Side-chain replacements in a nanobody against a Virgibacillus protein

The surface this nanobody covers is a helix and its neighboring loops on a Glyoxalase/Bleomycin resistance protein/Dioxygenase superfamily protein from Virgibacillus. All structures and outcomes here are computed, and none has been checked by experiment.

Target sequence: MAFYYEKLDHVQLTAPKDEEQTAKAIYVHVLGFKEMNKPENLQKNGGIWLQSGDVHIHICVEEPFVPARKAHPAIYVKHLDELKQYLQDHDVAYLEDERWPNYKRFYVSDPFGNRLEFLEKS

Starting nanobody: QVQLQESGGGLVQPGGSLRLSCAASGTFDTNYYQGWYRQAPGKERELVASIFGSALTVYAESVEGRFTISRDNVKNTLYLQMNSLKPEDTAMYYCRDGKTQSWGQGTQVTVSS

Predicted structure:
Amino acid sequence: MAFYYEKLDHVQLTAPKDEEQTAKAIYVHVLGFKEMNKPENLQKNGGIWLQSGDVHIHICVEEPFVPARKAHPAIYVKHLDELKQYLQDHDVAYLEDERWPNYKRFYVSDPFGNRLEFLEKS
Amino acid sequence: QVQLQESGGGLVQPGGSLRLSCAASGTFDTNYYQGWYRQAPGKERELVASIFGSALTVYAESVEGRFTISRDNVKNTLYLQMNSLKPEDTAMYYCRDGKTQSWGQGTQVTVSS
């Protein structure tokens, strides 16, 4: 076979219609993602594309909206303890999980109930 | 399911103030957003303000600096303080709970001399 999987290009999460500003409150203004331009032919569909380094998140409108119960992205973070302190300073709740040996990790929920996992090898 | 009931609308002169209330039948889950939206005749419903977590708030550009959203989890009530009201603020105002995706029935705000 003359192909190989190179990387995860992006992850898609969903949100209710007309909540792009609500999404920006946590993803852009707290978590520090940058809003990226969508192709013009996709702009009418709503939603927002987000990037930080090689991490790409697409927030797409889903109607009716139902958040996933368990499915979520996991984002590897250098200096995870600094991110944790930063979230505390911005009054963003997180839930730590120590069940995975040799990893530090915690979860953050966005305003729609999407789960984000942040982790770093100990 | 949560039931939502808005109140506090009415007729007010330009420059006046109103405080809207949204009483919920149960406790708001602060891990989800709650918000105020409005719809003028012939227009689509638009976000006015939303809140989530302990105090992270978002405002539409047209109301920033004039309106304040807040939540009282003891009374299970979402508030919208509206100051310096303008005729363009005339609309039906709706409360929404982001967890259940529920809407209230609305309360009319009319800003006119």

Residues are numbered sequentially along each chain, without an antibody numbering scheme. The target's helix presents Q21, T22, A25, I26 and V30, with loop residues P16, E19, P111 and F112 nearby. The binder meets them with its three variable loops, CDR1 to CDR3, and part of its framework. Each trial makes replacements in the binder and is compared with the best design so far.

Trial 1. Problem: What does S50W, in CDR2, do to the starting design? Solution: Predicted binding is far weaker. S50 hydrogen-bonds to the target's T22, whereas the tryptophan variant cannot be placed reliably on the target. The large ring probably does not fit where the small hydroxyl sits against the helix.

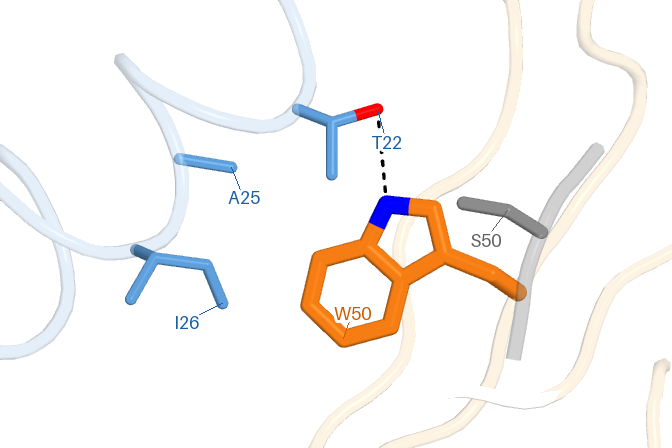
S50W beside target residues T22, A25 and I26, with the old side chain gray, the new one orange and the target's residues blue. Dashes in these pictures mark polar contacts in a single prediction; the description keeps to bonds found in a majority of the models.

Trial 2. Problem: How does S54K, also in CDR2, fare? Solution: Predicted binding is essentially unchanged. Serine only grazes the target's D91, and the longer lysine rests against it. Despite the opposite charges, this contact appears to be worth little, and the starting design is kept.

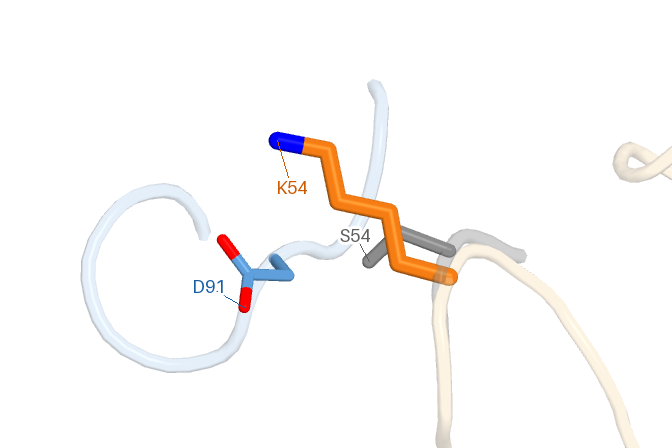
S54K with the target's D91.

Trial 3. Problem: What follows from L56E in CDR2? Solution: The modelled interaction gets weaker. Leucine lies against the target's V30, which glutamate hardly reaches. The binder's F52 picks up the target's T22 and its S54 gains a hydrogen bond to D91, but these do not compensate. A charged group is probably a poor partner for this nonpolar stretch of helix.

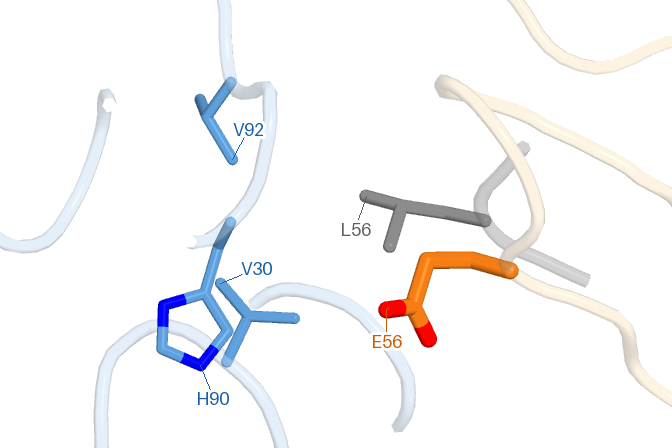
L56E near target residues V30, H90 and V92.

Trial 4. Problem: What happens when Y32F in CDR1 is combined with L56I in CDR2? Solution: The pair is predicted to boost binding. F32 keeps tyrosine's contacts with the target's F112 and G113 and adds P67. I56 sits against the target's A25, where leucine met V30, and the binder's Q101 gains the target's F65. Both new side chains plausibly suit their nonpolar surroundings, though neither can be credited alone. Both are carried forward in the new best design so far.

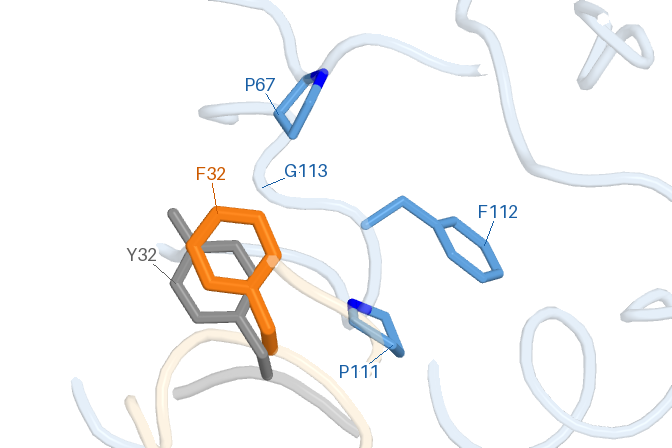
Y32F among target residues P67, P111, F112 and G113.

Trial 5. Problem: What is the effect of Y33K in CDR1? Solution: Predicted binding is sharply reduced. Y33 nestles among the target's P16, E19, T22, P111 and F112, hydrogen-bonds to E19, and forms a backbone-to-backbone hydrogen bond with P111. With lysine, no dependable binding arrangement emerges. A positive charge might suit E19, but a thin, flexible chain probably cannot replace the ring's broad surface.

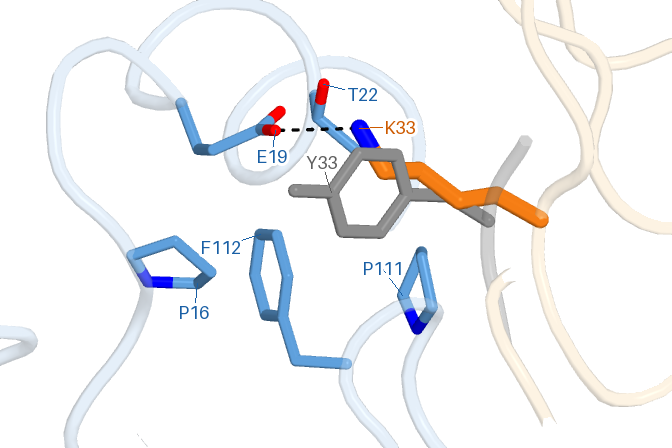
Y33K with target residues P16, E19, T22, P111 and F112.

Trial 6. Problem: How do N31I and Y33L, both in CDR1, perform together? Solution: This variant is expected to be a much weaker binder. Position 31 merely skims the target around S109 to P111, before and after. L33 keeps the backbone bond and contacts with the target's P111 and F112, but loses P16, T22 and E19, including the hydrogen bond to E19. Elsewhere, the binder's F32 leaves P67, I56 leaves A25, and F52 trades D110 for T22 and A25. Losing tyrosine is the likelier cause, although the replacements are not separated.

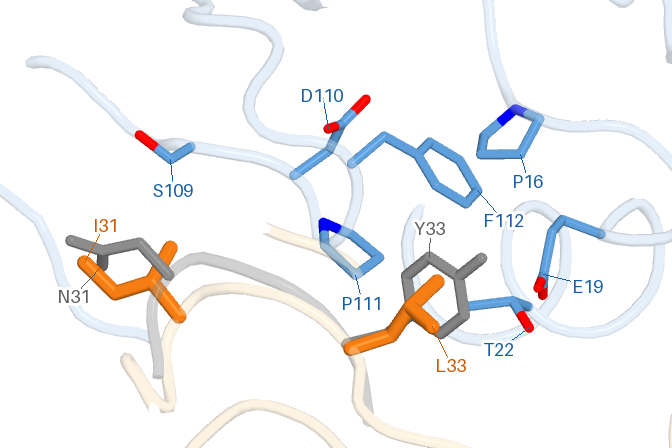
N31I and Y33L near target residues P16, E19, T22 and S109 to F112.

Trial 7. Problem: What comes of pairing F52R with S54T in CDR2? Solution: The modelled interaction gets far weaker. In the best design so far, F52 lies against the target's I26, D110 and P111, and S54 hydrogen-bonds to the backbone of the target's D91. The variant's position on the target is too uncertain to assign contacts. Putting a charge beside I26 and P111 may be costly, but threonine could also contribute.

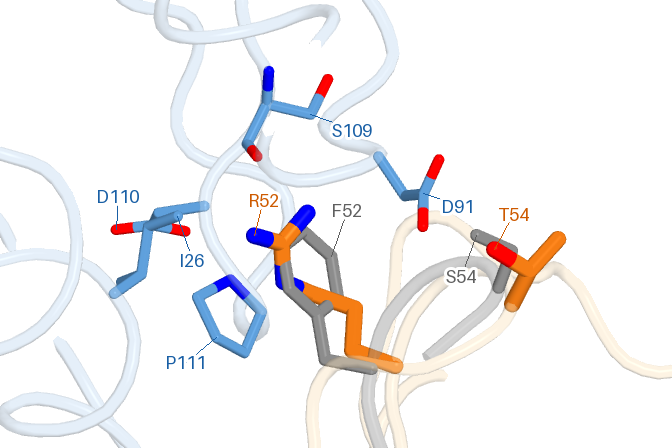
F52R and S54T, laid onto the earlier design's pose, with target residues I26, D91, D110 and P111.

Trial 8. Problem: What results from N31L in CDR1 together with S54R in CDR2? Solution: Predicted binding stays about the same. L31, like asparagine, only brushes the target's S109, D110, P111 and G113. R54 exchanges serine's hydrogen bond to the D91 backbone for side-chain contact and a salt bridge with that target residue. An exposed charge pair competes with water, which may explain the lack of gain. Neither replacement is kept.

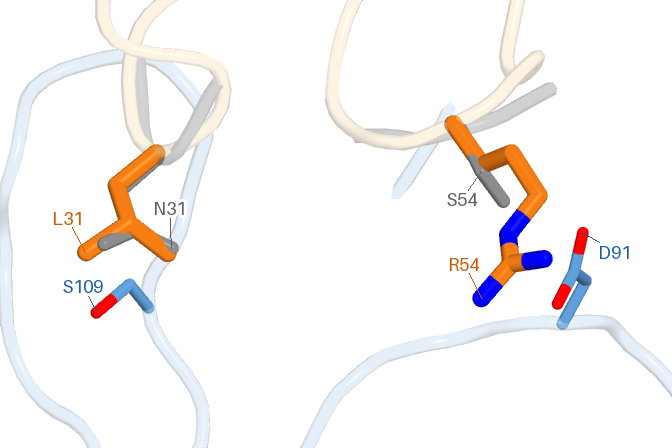
N31L and S54R with target residues S109 and D91.

Trial 9. Problem: How does the design respond to Y33R? Solution: The replacement is predicted to diminish binding greatly. Tyrosine bridges the target's P16, E19 and T22 to its P111 and F112, while arginine leaves the complex without a trustworthy model. Arginine has a flat end and can donate hydrogen bonds, yet this site seems to need the aromatic ring's shape.

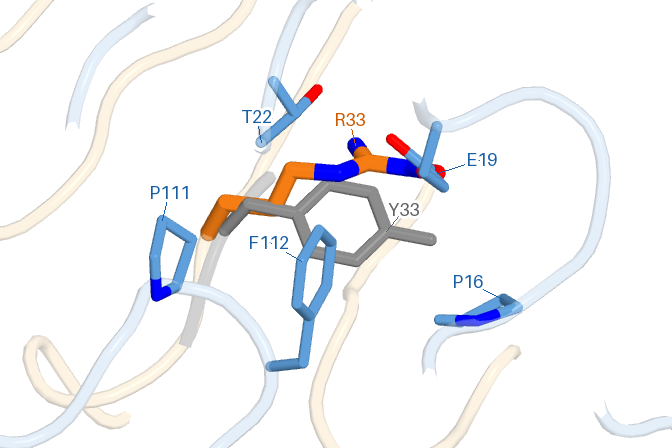
Y33R among target residues P16, E19, T22, P111 and F112.

Trial 10. Problem: What does F52L do? Solution: Predicted binding is much weaker. Phenylalanine covers the target's I26, D110 and P111, and the leucine variant finds no convincing placement. Because leucine is also nonpolar, the result suggests that the ring's size and flatness matter too.

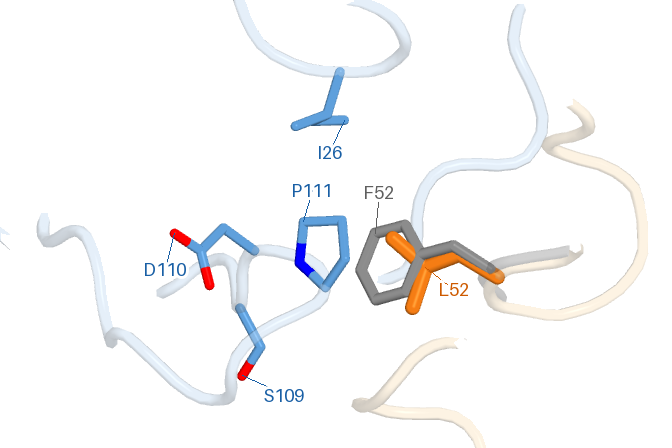
F52L, laid onto the earlier design's pose, with target residues I26, S109, D110 and P111.

Trial 11. Problem: How does F32G in CDR1 fare alongside Y59D in CDR2? Solution: The pair is predicted to diminish binding severely. F32 rests on the target's P67, F112 and G113, whereas Y59 only just reaches its Q21. The variant yields no reliable complex. Glycine removes the ring and may loosen CDR1, which seems the larger loss, but a role for the aspartate cannot be excluded.

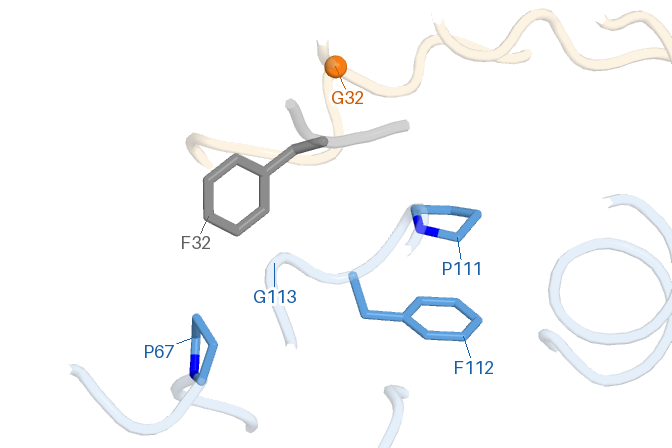
F32G with target residues P67, P111, F112 and G113.

Trial 12. Problem: What is the result of G53Q in CDR2? Solution: Predicted binding is improved. Glycine has no lasting contact with the target, while glutamine leans on the target's A93 and hydrogen-bonds to its backbone. The longer side chain and its amide apparently extend the interface onto a loop that glycine cannot reach. Q53 joins F32 and I56 in the best design so far.

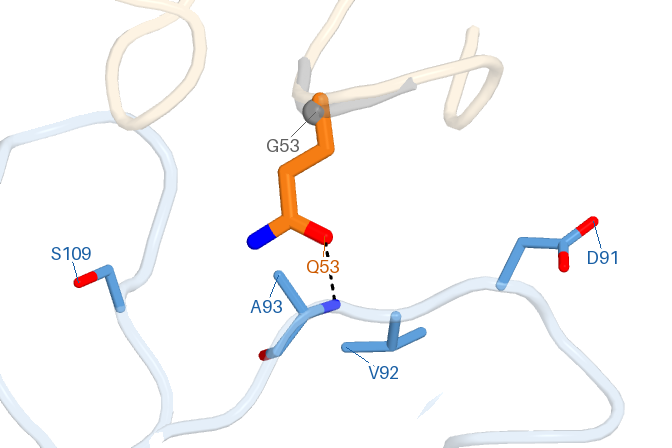
G53Q beside target residues D91, V92, A93 and S109.

Trial 13. Problem: What happens with Q53G and A55S together in CDR2? Solution: Predicted binding is reduced. Returning to glycine removes the hydrogen bond and contact with the target's A93. A55 makes no consistent contact, and serine only brushes the target's H90 and D91. Given trial 12, the missing glutamine probably explains the decline, so Q53 stays.

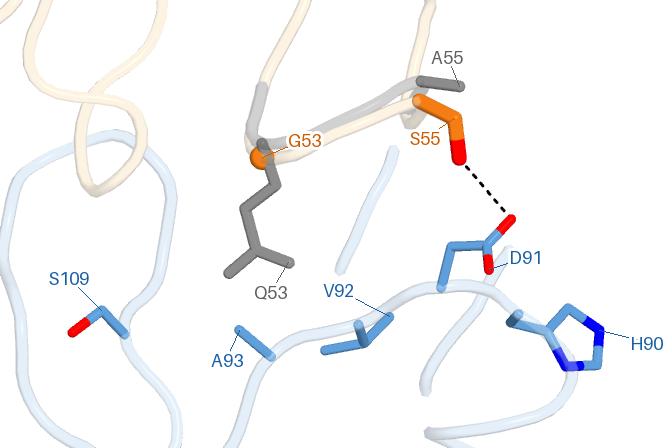
Q53G and A55S near target residues H90, D91, V92 and A93.

Trial 14. Problem: What effect does V58A have in CDR2? Solution: The modelled interaction gets stronger. Alanine touches the target's Q21 just as valine does, and the binder's I56 gains contact with the target's I26. The smaller side chain may let CDR2 settle closer to the helix. A58 is carried forward into the best design so far.

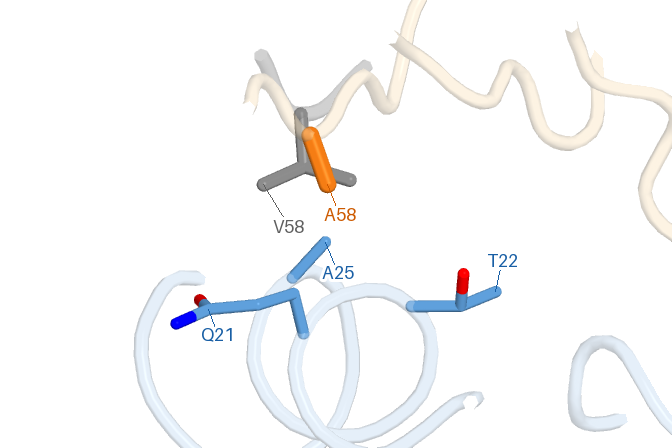
V58A against target residues Q21, T22 and A25.

Trial 15. Problem: How does Y33P compare with the best design so far? Solution: It is expected to be a far weaker binder. Proline still meets the target's T22 and P111, but loses P16, E19, F112 and tyrosine's hydrogen bonds. The binder's framework residue Y37 also stops resting against E19. Proline has neither a hydroxyl nor a backbone NH to donate, and is probably too compact to fill the site.

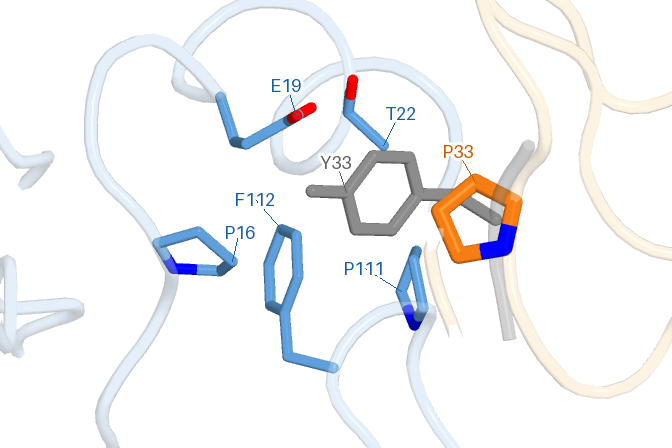
Y33P with target residues P16, E19, T22, P111 and F112.

Trial 16. Problem: What follows from F52D? Solution: Predicted binding is greatly reduced. The ring's contacts with the target's I26, D110 and P111 give way to a complex that cannot be modelled with confidence. Repulsion from D110 may contribute, but the loss of the aromatic ring is what aspartate shares with leucine and arginine here.

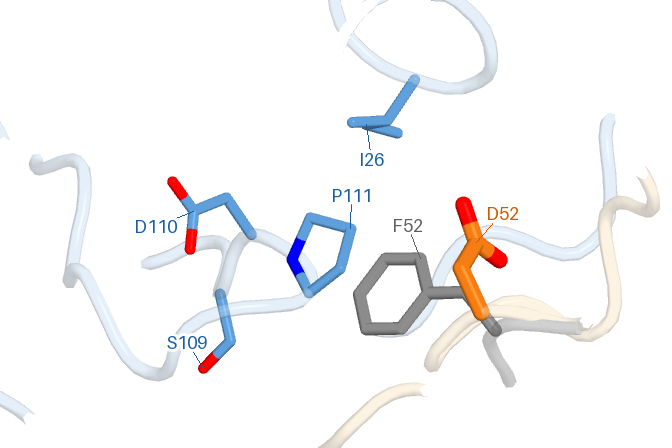
F52D, laid onto the earlier design's pose, with target residues I26, S109, D110 and P111.

Trial 17. Problem: What does S54H do? Solution: Predicted binding is practically unchanged. Serine makes only glancing contact with the target's D91 in this design, and histidine lies against it. As with lysine, closer contact brings no clear benefit, which suggests a tolerant edge of the interface. Serine is kept.

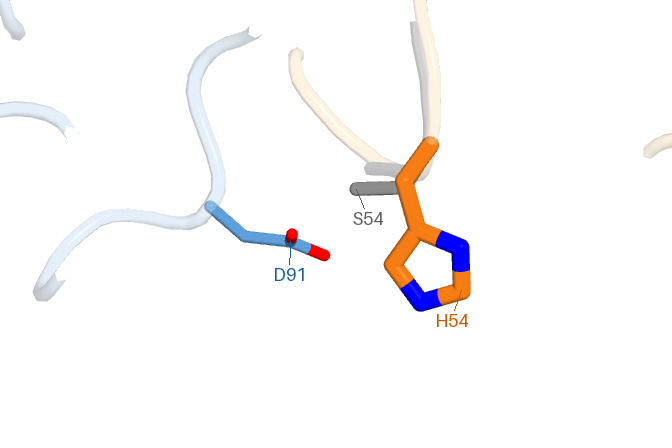
S54H with the target's D91.

The best design overall is the one from trial 14, carrying Y32F, G53Q, L56I and V58A. Its interface is modelled with confidence, and its predicted binding is far stronger than that of the starting nanobody.

Final nanobody: QVQLQESGGGLVQPGGSLRLSCAASGTFDTNFYQGWYRQAPGKERELVASIFQSAITAYAESVEGRFTISRDNVKNTLYLQMNSLKPEDTAMYYCRDGKTQSWGQGTQVTVSS

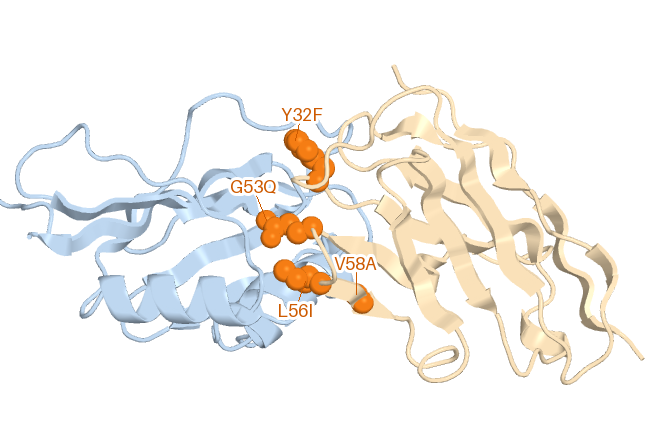
The whole final complex, with the target pale blue, the binder pale orange and the side chains that differ from the start as orange spheres.

For this target, the predictions favor an aromatic core in the binder. Y33 supplies a ring between the target's P16, T22, P111 and F112 and a hydrogen bond to E19, while F52 covers I26, D110 and P111. F32 adds a ring against P67, F112 and G113. The binder's Y37 and R96 also engage E19, by a hydrogen bond and a salt bridge, and its Q101 rests on P16 and F65, though these residues are never varied.

Along the target's helix, the predictions favor a small hydroxyl at binder position 50 for T22, a nonpolar side chain such as I56 for A25, I26 and V30, and a small A58 beside Q21. At position 53 they favor glutamine, which reaches the backbone of the target's A93. They argue against giving up the rings at 33 and 52, and probably 32, and against bulk at 50 or a negative charge at 56. Larger side chains at 54 are generally tolerated, but reaching for the target's D91 brings no predicted gain.